Mutating a nanobody against endoribonuclease YoeB

The target, endoribonuclease YoeB: MPKKKILFYSSGFEDYTYWQTNDKTVLKKINKLIKSIMIDGANEGIGKPEKLLGNYTGCYSRRITHEHRLVYKIEDDSICILQCRFHYKR

The starting nanobody, numbered sequentially along its chain: EVQLLESGGGEVQPGGSLRLSCAASGFTVGDNMMSWYRQAPGKQREWVSVIFPNGITNYAESVKGRFTISRDNAKNTLYLQMSSLRAEDTAVYYCVRWEFIDTDDDLYPVLYWGQGTLVTVKP

Here is the predicted structure of the unmutated complex.
Amino acid sequence: MPKKKILFYSSGFEDYTYWQTNDKTVLKKINKLIKSIMIDGANEGIGKPEKLLGNYTGCYSRRITHEHRLVYKIEDDSICILQCRFHYKR
Amino acid sequence: EVQLLESGGGEVQPGGSLRLSCAASGFTVGDNMMSWYRQAPGKQREWVSVIFPNGITNYAESVKGRFTISRDNAKNTLYLQMSSLRAEDTAVYYCVRWEFIDTDDDLYPVLYWGQGTLVTVKP
């Protein structure tokens, strides 16, 4: 079975590249969370996965640090990263 | 051996158009997440656009509606069509291949960069 692919929305890609330049430790944590999504699915695994509601219905979050969240959803055969810096607005 | 060779840069007037090309070898463009980055004088490299293997594209807000990323898999070539160019678009533009390395322990990207092609938009 092929593993799910990684896609980014514009804001998610901007956040990811920000971490590549500014803090590789945070980037490594983000990568471990993405790998956990691949292995464990959207709502299980590391980072305290949480199903989101309201404006983010269909999305999930995981904790990167106290200040930062990984927000994502699963579409077809892809993990779509919406953001990975700061908290999302409810 | 992975190689990325950009071409098509040059001088252009504001409002003008250019098409950048990136000839690739050592991998198949259509199977890879491919992107364009740019670096203006005195600034950090910034992402411009990305195309995924399934054909989905995304753009930085500053270029949305003016730039179009595309590829020709038969020629193994990535393109960036730029229109409505502005002085702030002056930069060296880089073709970039993303490869996510998935090991038992880690997942991480490796980015392969071309040499760059200079685009100058005259004031």

Every structure and outcome here comes from computed predictions, and none from measurement.

1. Problem: The starting nanobody is our first reference, the design to beat. What does D105N, which removes a negative charge from its CDR3, do? Solution: Predicted affinity is about the same, and the reference stays. Neither side chain makes steady contact with the target, which probably explains the tolerance. Nearby, binder D102 gains a salt bridge to target K3, while the backbone of binder L107 loses its hydrogen bond to target N31.

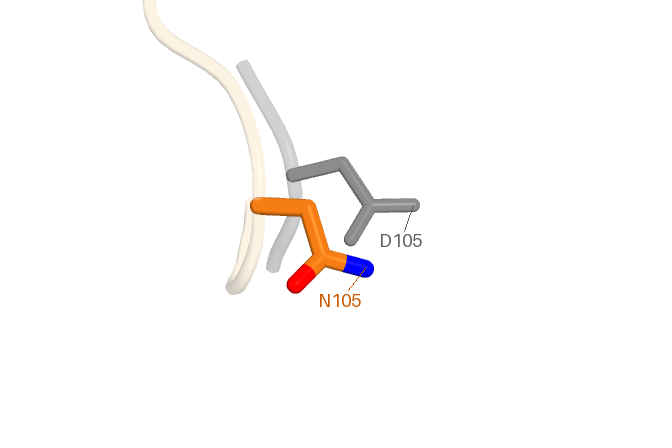
D105N has no target residue close enough to draw; close-ups show the old side chain in gray, the new one in orange and target residues in blue. Each close-up shows one of several predicted models, with close polar atoms joined by dashes; the text follows the consensus of the predictions, so the two can differ.

2. Problem: How does the binder fare with L107E+L111D, which turns two CDR3 leucines into acids? Solution: Predicted affinity falls sharply. In the reference, L107 rests against target I34 and K35, while L111 only grazes target Q20. The mutant cannot be placed reliably, so its contacts are unknown. A charge beside the nonpolar I34 is a plausible cost, but either mutation could be responsible.

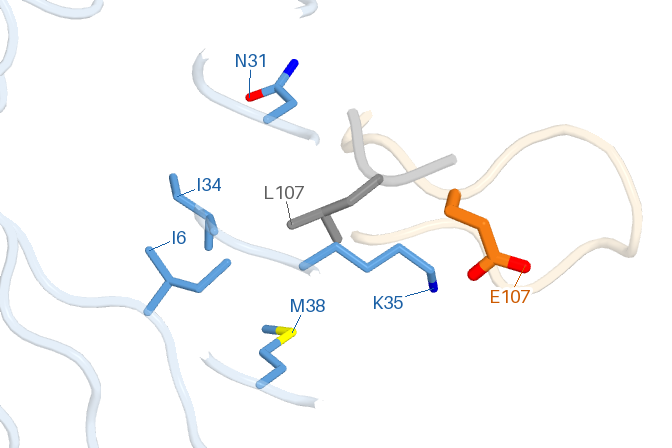
L107E is laid onto the earlier design's pose, beside target I6, N31, I34, K35 and M38.

3. Problem: What happens when D104R+L111K puts positive charges into CDR3? Solution: This mutant is expected to be a weaker binder. Originally, D104 and L111 just brush target K35 and Q20, respectively, and the mutant yields no dependable model of the complex. An arginine near K35 might be repelled, though its effect cannot be separated from that of L111K.

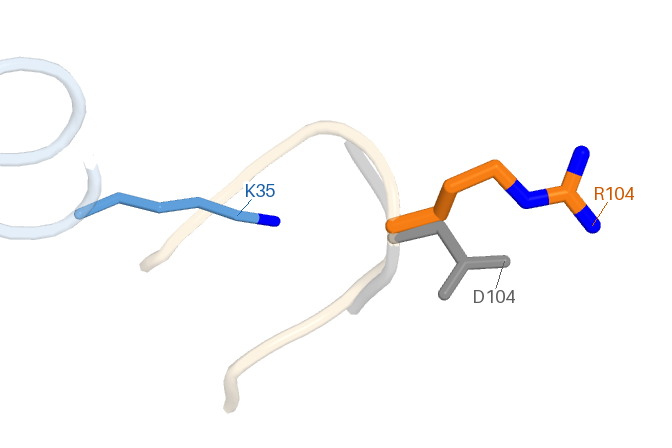
D104R is shown with target K35.

4. Problem: N58Q lengthens a CDR2 amide side chain by one carbon. What follows? Solution: Predicted affinity rises, and this mutant becomes the reference. Like the asparagine, Q58 hydrogen-bonds to the backbone of target F8. Binder F52 now meets target F13 and binder I56 meets target Y9, although the backbone bond from binder L107 to target N31 disappears. The extra reach may let CDR2 settle against these aromatic rings while keeping its polar anchor.

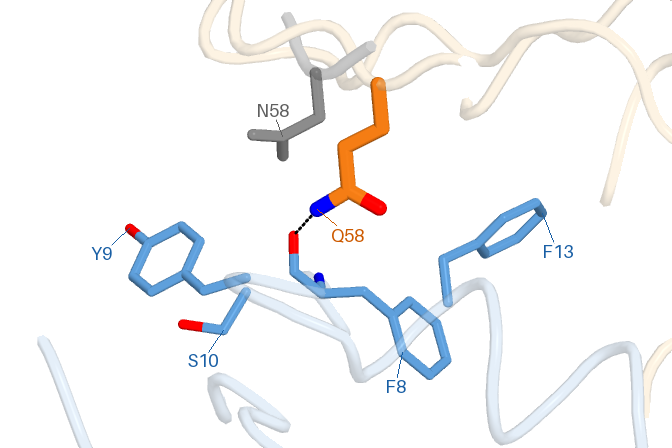
N58Q appears with target F8, Y9, S10 and F13.

5. Problem: What is the effect of M33W, which replaces a flexible CDR1 side chain with a large, rigid one? Solution: Predicted affinity falls. M33 lies against target F8 and F13; tryptophan keeps both and adds target I6. However, binder F100 loses I6 and F8, and binder I56 loses target Y9. The indole seems to displace a useful neighbor, and new contacts from binder Q58 to target Y9 and S10, and from binder Y59 to S10, do not compensate.

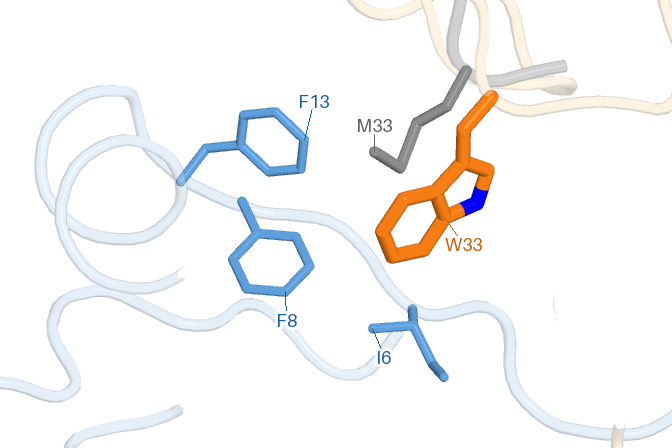
M33W is shown beside target I6, F8 and F13.

6. Problem: What comes of G30S+I56H, with one mutation in CDR1 and the other in CDR2? Solution: The mutant is expected to be a stronger binder, and both mutations join N58Q in the reference. Position 30 has no lasting target contact before or after. H56 lies against target Y9 as isoleucine does, and binder N54 gains a hydrogen bond to that tyrosine. This suggests a better fit around Y9, but an indirect contribution from G30S remains possible.

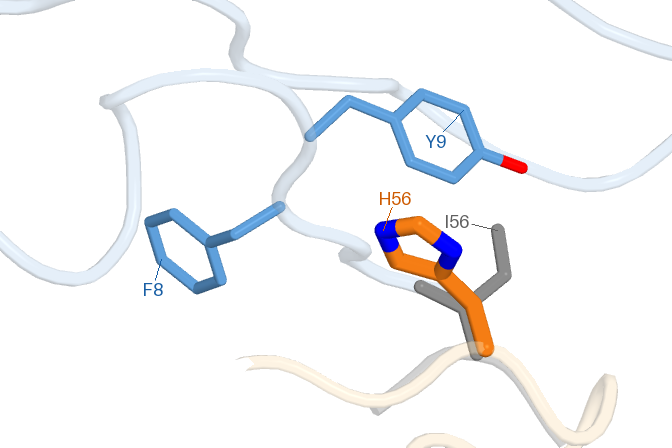
I56H is drawn with target F8 and Y9.

7. Problem: W98F+L107F shrinks one CDR3 side chain and enlarges another. How does it compare? Solution: Predicted affinity drops. W98 spans target F13, Y16, T17 and Q20 along a helix, whereas F98 reaches only F13 and Y16. F107 keeps the leucine's contacts with target I6, I34, K35 and M38 and adds N31. Elsewhere, binder M33 loses target F13, and binder N54 loses its bond to target Y9. Reduced coverage of the helix is one likely cost.

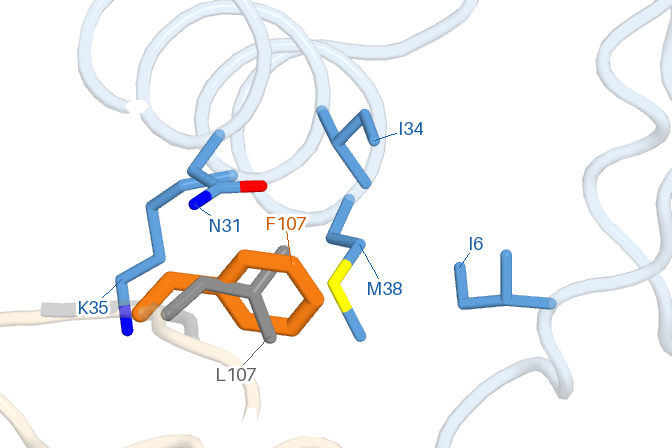
L107F sits among target I6, N31, I34, K35 and M38.

8. Problem: What does H56L, an aliphatic replacement for the CDR2 histidine, do? Solution: A weaker binder is predicted. Leucine still touches target Y9, but binder N54 loses its hydrogen bond to that residue. Binder Q58 also loses its bond to the backbone of target S10, its partner in the current reference. Although binder Y37 gains a bond to target Q20, histidine appears to support the polar contacts of CDR2 better than leucine does.

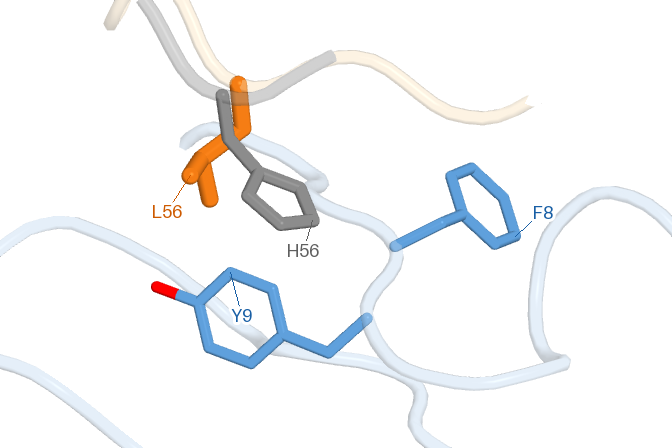
H56L is shown with target F8 and Y9.

9. Problem: How does M33I+N54D, a branched side chain in CDR1 and an acid in CDR2, affect the design? Solution: Predicted affinity falls steeply. I33 keeps the methionine's contact with target F8 but misses target F13. D54 gives up the asparagine's hydrogen bond to target Y9 and merely skims target L7. Binder Q58 gains packing against target S10, yet each mutation removes an interaction, so both may contribute.

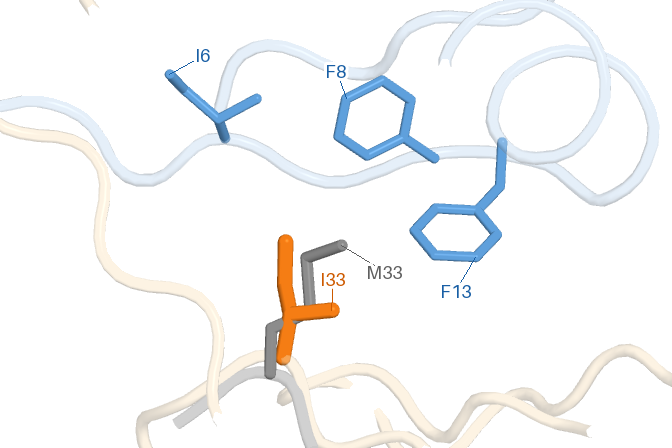
M33I appears beside target I6, F8 and F13.

10. Problem: What about S35P+N54D, which pairs the same CDR2 acid with a proline in CDR1? Solution: This mutant is expected to be a much weaker binder. Its position on the target is too uncertain to read contacts from. S35 has no steady target contact in the reference, but proline could distort the nanobody's backbone. N54D again alters a hydrogen-bond partner of target Y9, making it a suspect, though this pair does not isolate it.

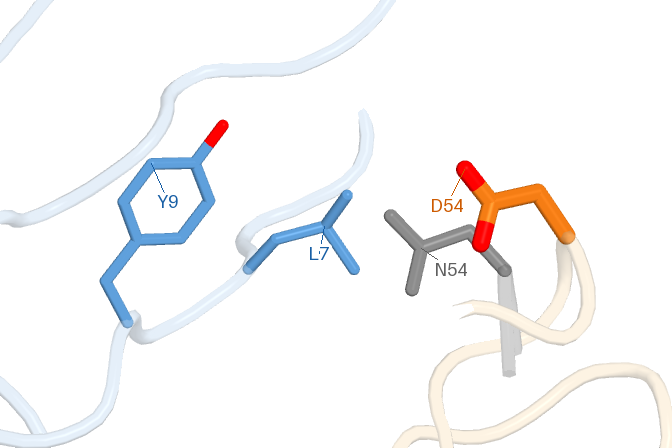
N54D is drawn with target L7 and Y9.

11. Problem: What results from M33I+W98F, which changes CDR1 and CDR3 residues that both touch target F13? Solution: Predicted affinity declines. Where M33 packs against target F8 and F13, I33 only grazes I6 and F13. F98 retains target F13 and Y16 but lets go of T17 and Q20. Binder Y37 gains a hydrogen bond to Q20, apparently too little to offset the looser packing.

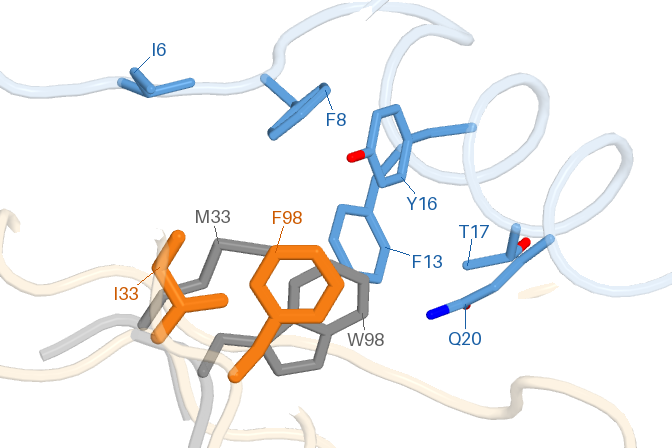
M33I+W98F is shown with target I6, F8, F13, Y16, T17 and Q20.

12. Problem: Q58Y+W98L adds an aromatic side chain to CDR2 and removes one from CDR3. What is the result? Solution: There is a large fall in predicted affinity. The reference uses Q58 to bond to the backbone of target S10 and W98 to cover target F13, Y16, T17 and Q20. No reliable arrangement emerges for the mutant, so we can only infer that one or both roles are poorly filled.

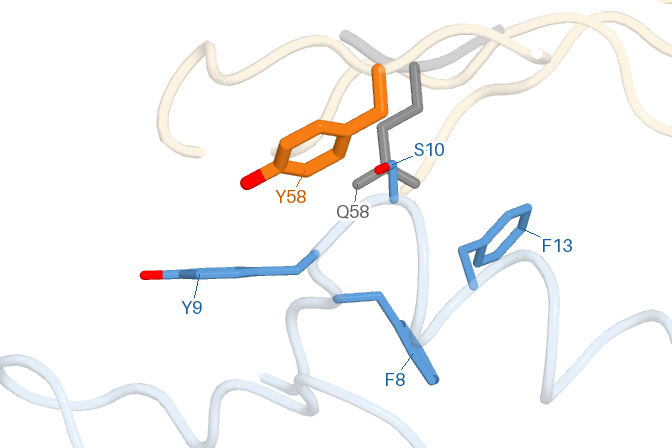
Q58Y appears with target F8, Y9, S10 and F13.

13. Problem: How does F52Y+Q58L, which adds a hydroxyl and removes an amide in CDR2, fare? Solution: A far weaker binder is expected. Y52 keeps the packing against target L7 and F8 and adds a hydrogen bond to the F8 backbone. L58 trades the bond to the target's S10 backbone for packing against Y9, S10 and F13. Binder N54 and H56 both lose Y9, with H56 now touching L7, while the backbones of binder D104 and L107 gain bonds to target K35 and N31. The original arrangement around Y9 and S10 may matter more than all these additions.

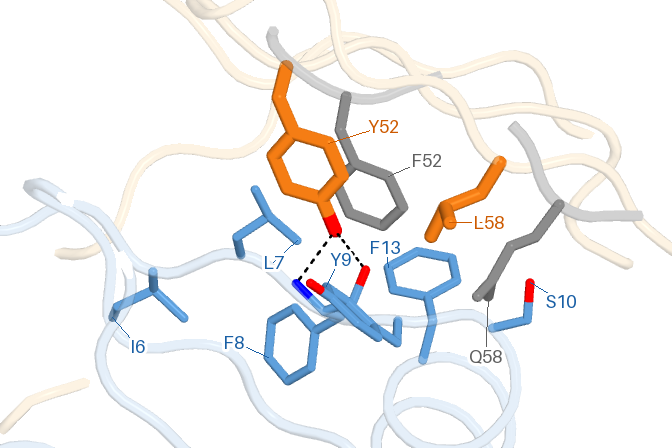
F52Y+Q58L is drawn with target I6, L7, F8, Y9, S10 and F13.

14. Problem: What does W98F in CDR3 do by itself? Solution: Predicted affinity falls a long way. Phenylalanine again keeps target F13 and Y16 and loses T17 and Q20. Binder M33 also loses F13, while binder Y37 gains a bond to Q20. This single mutation suggests that the helix needs the breadth of the indole. The milder falls in mutants 7 and 11 hint that L107F and M33I partly compensate, though the contacts do not clearly show how.

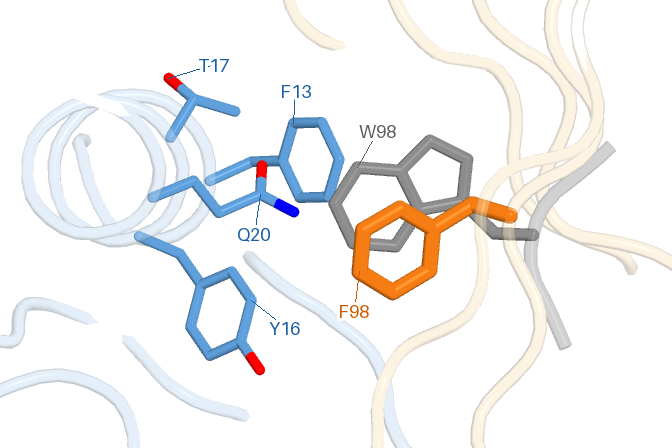
W98F is shown against target F13, Y16, T17 and Q20.

15. Problem: H56N exchanges the polar ring in CDR2 for a polar amide. What happens? Solution: The mutant is predicted to bind much more weakly. Histidine rests against target Y9, whereas asparagine scarcely reaches it. Together with H56L, this suggests that the position benefits from both packing surface and polarity, which histidine combines.

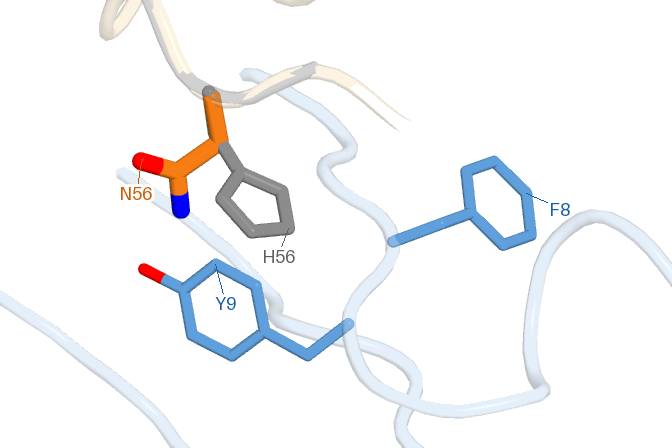
H56N appears beside target F8 and Y9.

16. Problem: What is the effect of Q58W+T103Q, which enlarges a side chain in each of CDR2 and CDR3? Solution: Predicted affinity falls. W58 bonds to the target backbone at F8 instead of S10 and lies against Y9 and S10, while binder N54 and H56 lose Y9. Q103 loses the threonine's backbone bond to target K35, which binder D104 takes over. Tryptophan may crowd its neighbors away from Y9, but T103Q could also contribute.

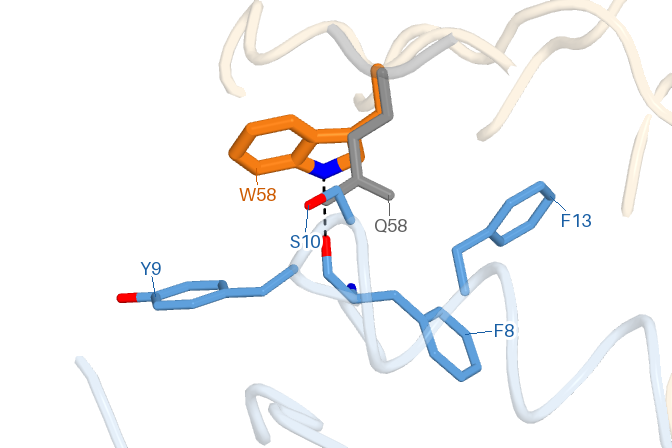
Q58W is drawn with target F8, Y9, S10 and F13.

17. Problem: What does D106E, which lengthens a CDR3 acid, do? Solution: Predicted affinity is essentially unchanged, so the reference stays. D106 only brushes target K35, whereas E106 forms a salt bridge with target K28, hydrogen-bonds to N31 and lies against N31 and K32. Binder P53, D104 and D105 also gain contacts, but binder F100 loses target Y16. Exposed polar contacts compete with water and may add little, or the lost packing may cancel them.

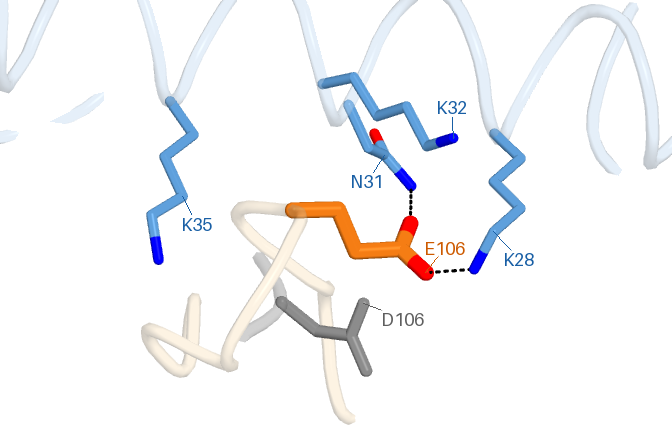
D106E is shown with target K28, N31, K32 and K35.

The best design overall is mutant 6, which carries G30S+I56H+N58Q. It is expected to be a much stronger binder than the starting nanobody, and its modelled interface is moderately confident.

Its sequence: EVQLLESGGGEVQPGGSLRLSCAASGFTVSDNMMSWYRQAPGKQREWVSVIFPNGHTQYAESVKGRFTISRDNAKNTLYLQMSSLRAEDTAVYYCVRWEFIDTDDDLYPVLYWGQGTLVTVKP

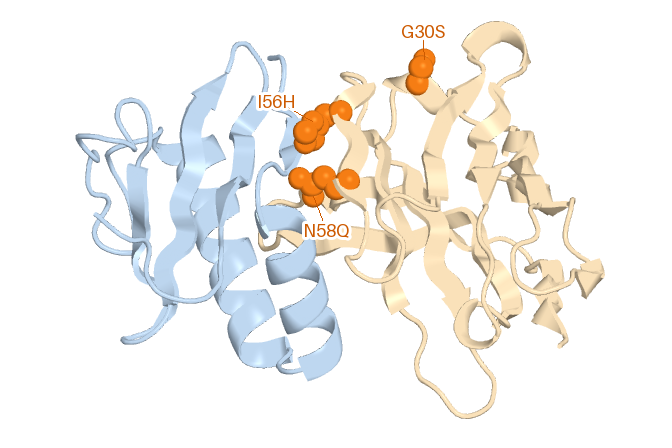
The whole final complex shows the target in pale blue, the binder in pale orange and the side chains that differ from the start as orange spheres.

The predictions favor a binder that covers the target's aromatic surface with well-fitted nonpolar side chains. Binder position 98 prefers tryptophan, which spans target F13, Y16, T17 and Q20. Position 33 does best with a flexible methionine against target F8 and F13. Binder W47, V50, F52, F100 and P109 complete this packing. Beside it, binder L107 meets target I6, I34, K35 and M38, while binder D102 pairs with target K3 and K35 and the backbone of binder T103 bonds to K35. These supporting positions are not tested individually.

In CDR2, the predictions favor a polar fit around target Y9 and S10: histidine at binder position 56 against the tyrosine, asparagine at 54 to hydrogen-bond to it, and glutamine at 58 to reach the target backbone.

They disfavor a smaller side chain at binder position 98, tryptophan at 33, and leucine or asparagine at 56. On the less direct evidence of paired mutations, they also disfavor an acid at 54, leucine or aromatics at 58, and charges at 107 or 111. Above all, they favor preserving the fit around target F8, Y9, F13 and Y16, since new contacts made at its expense bring no predicted gain.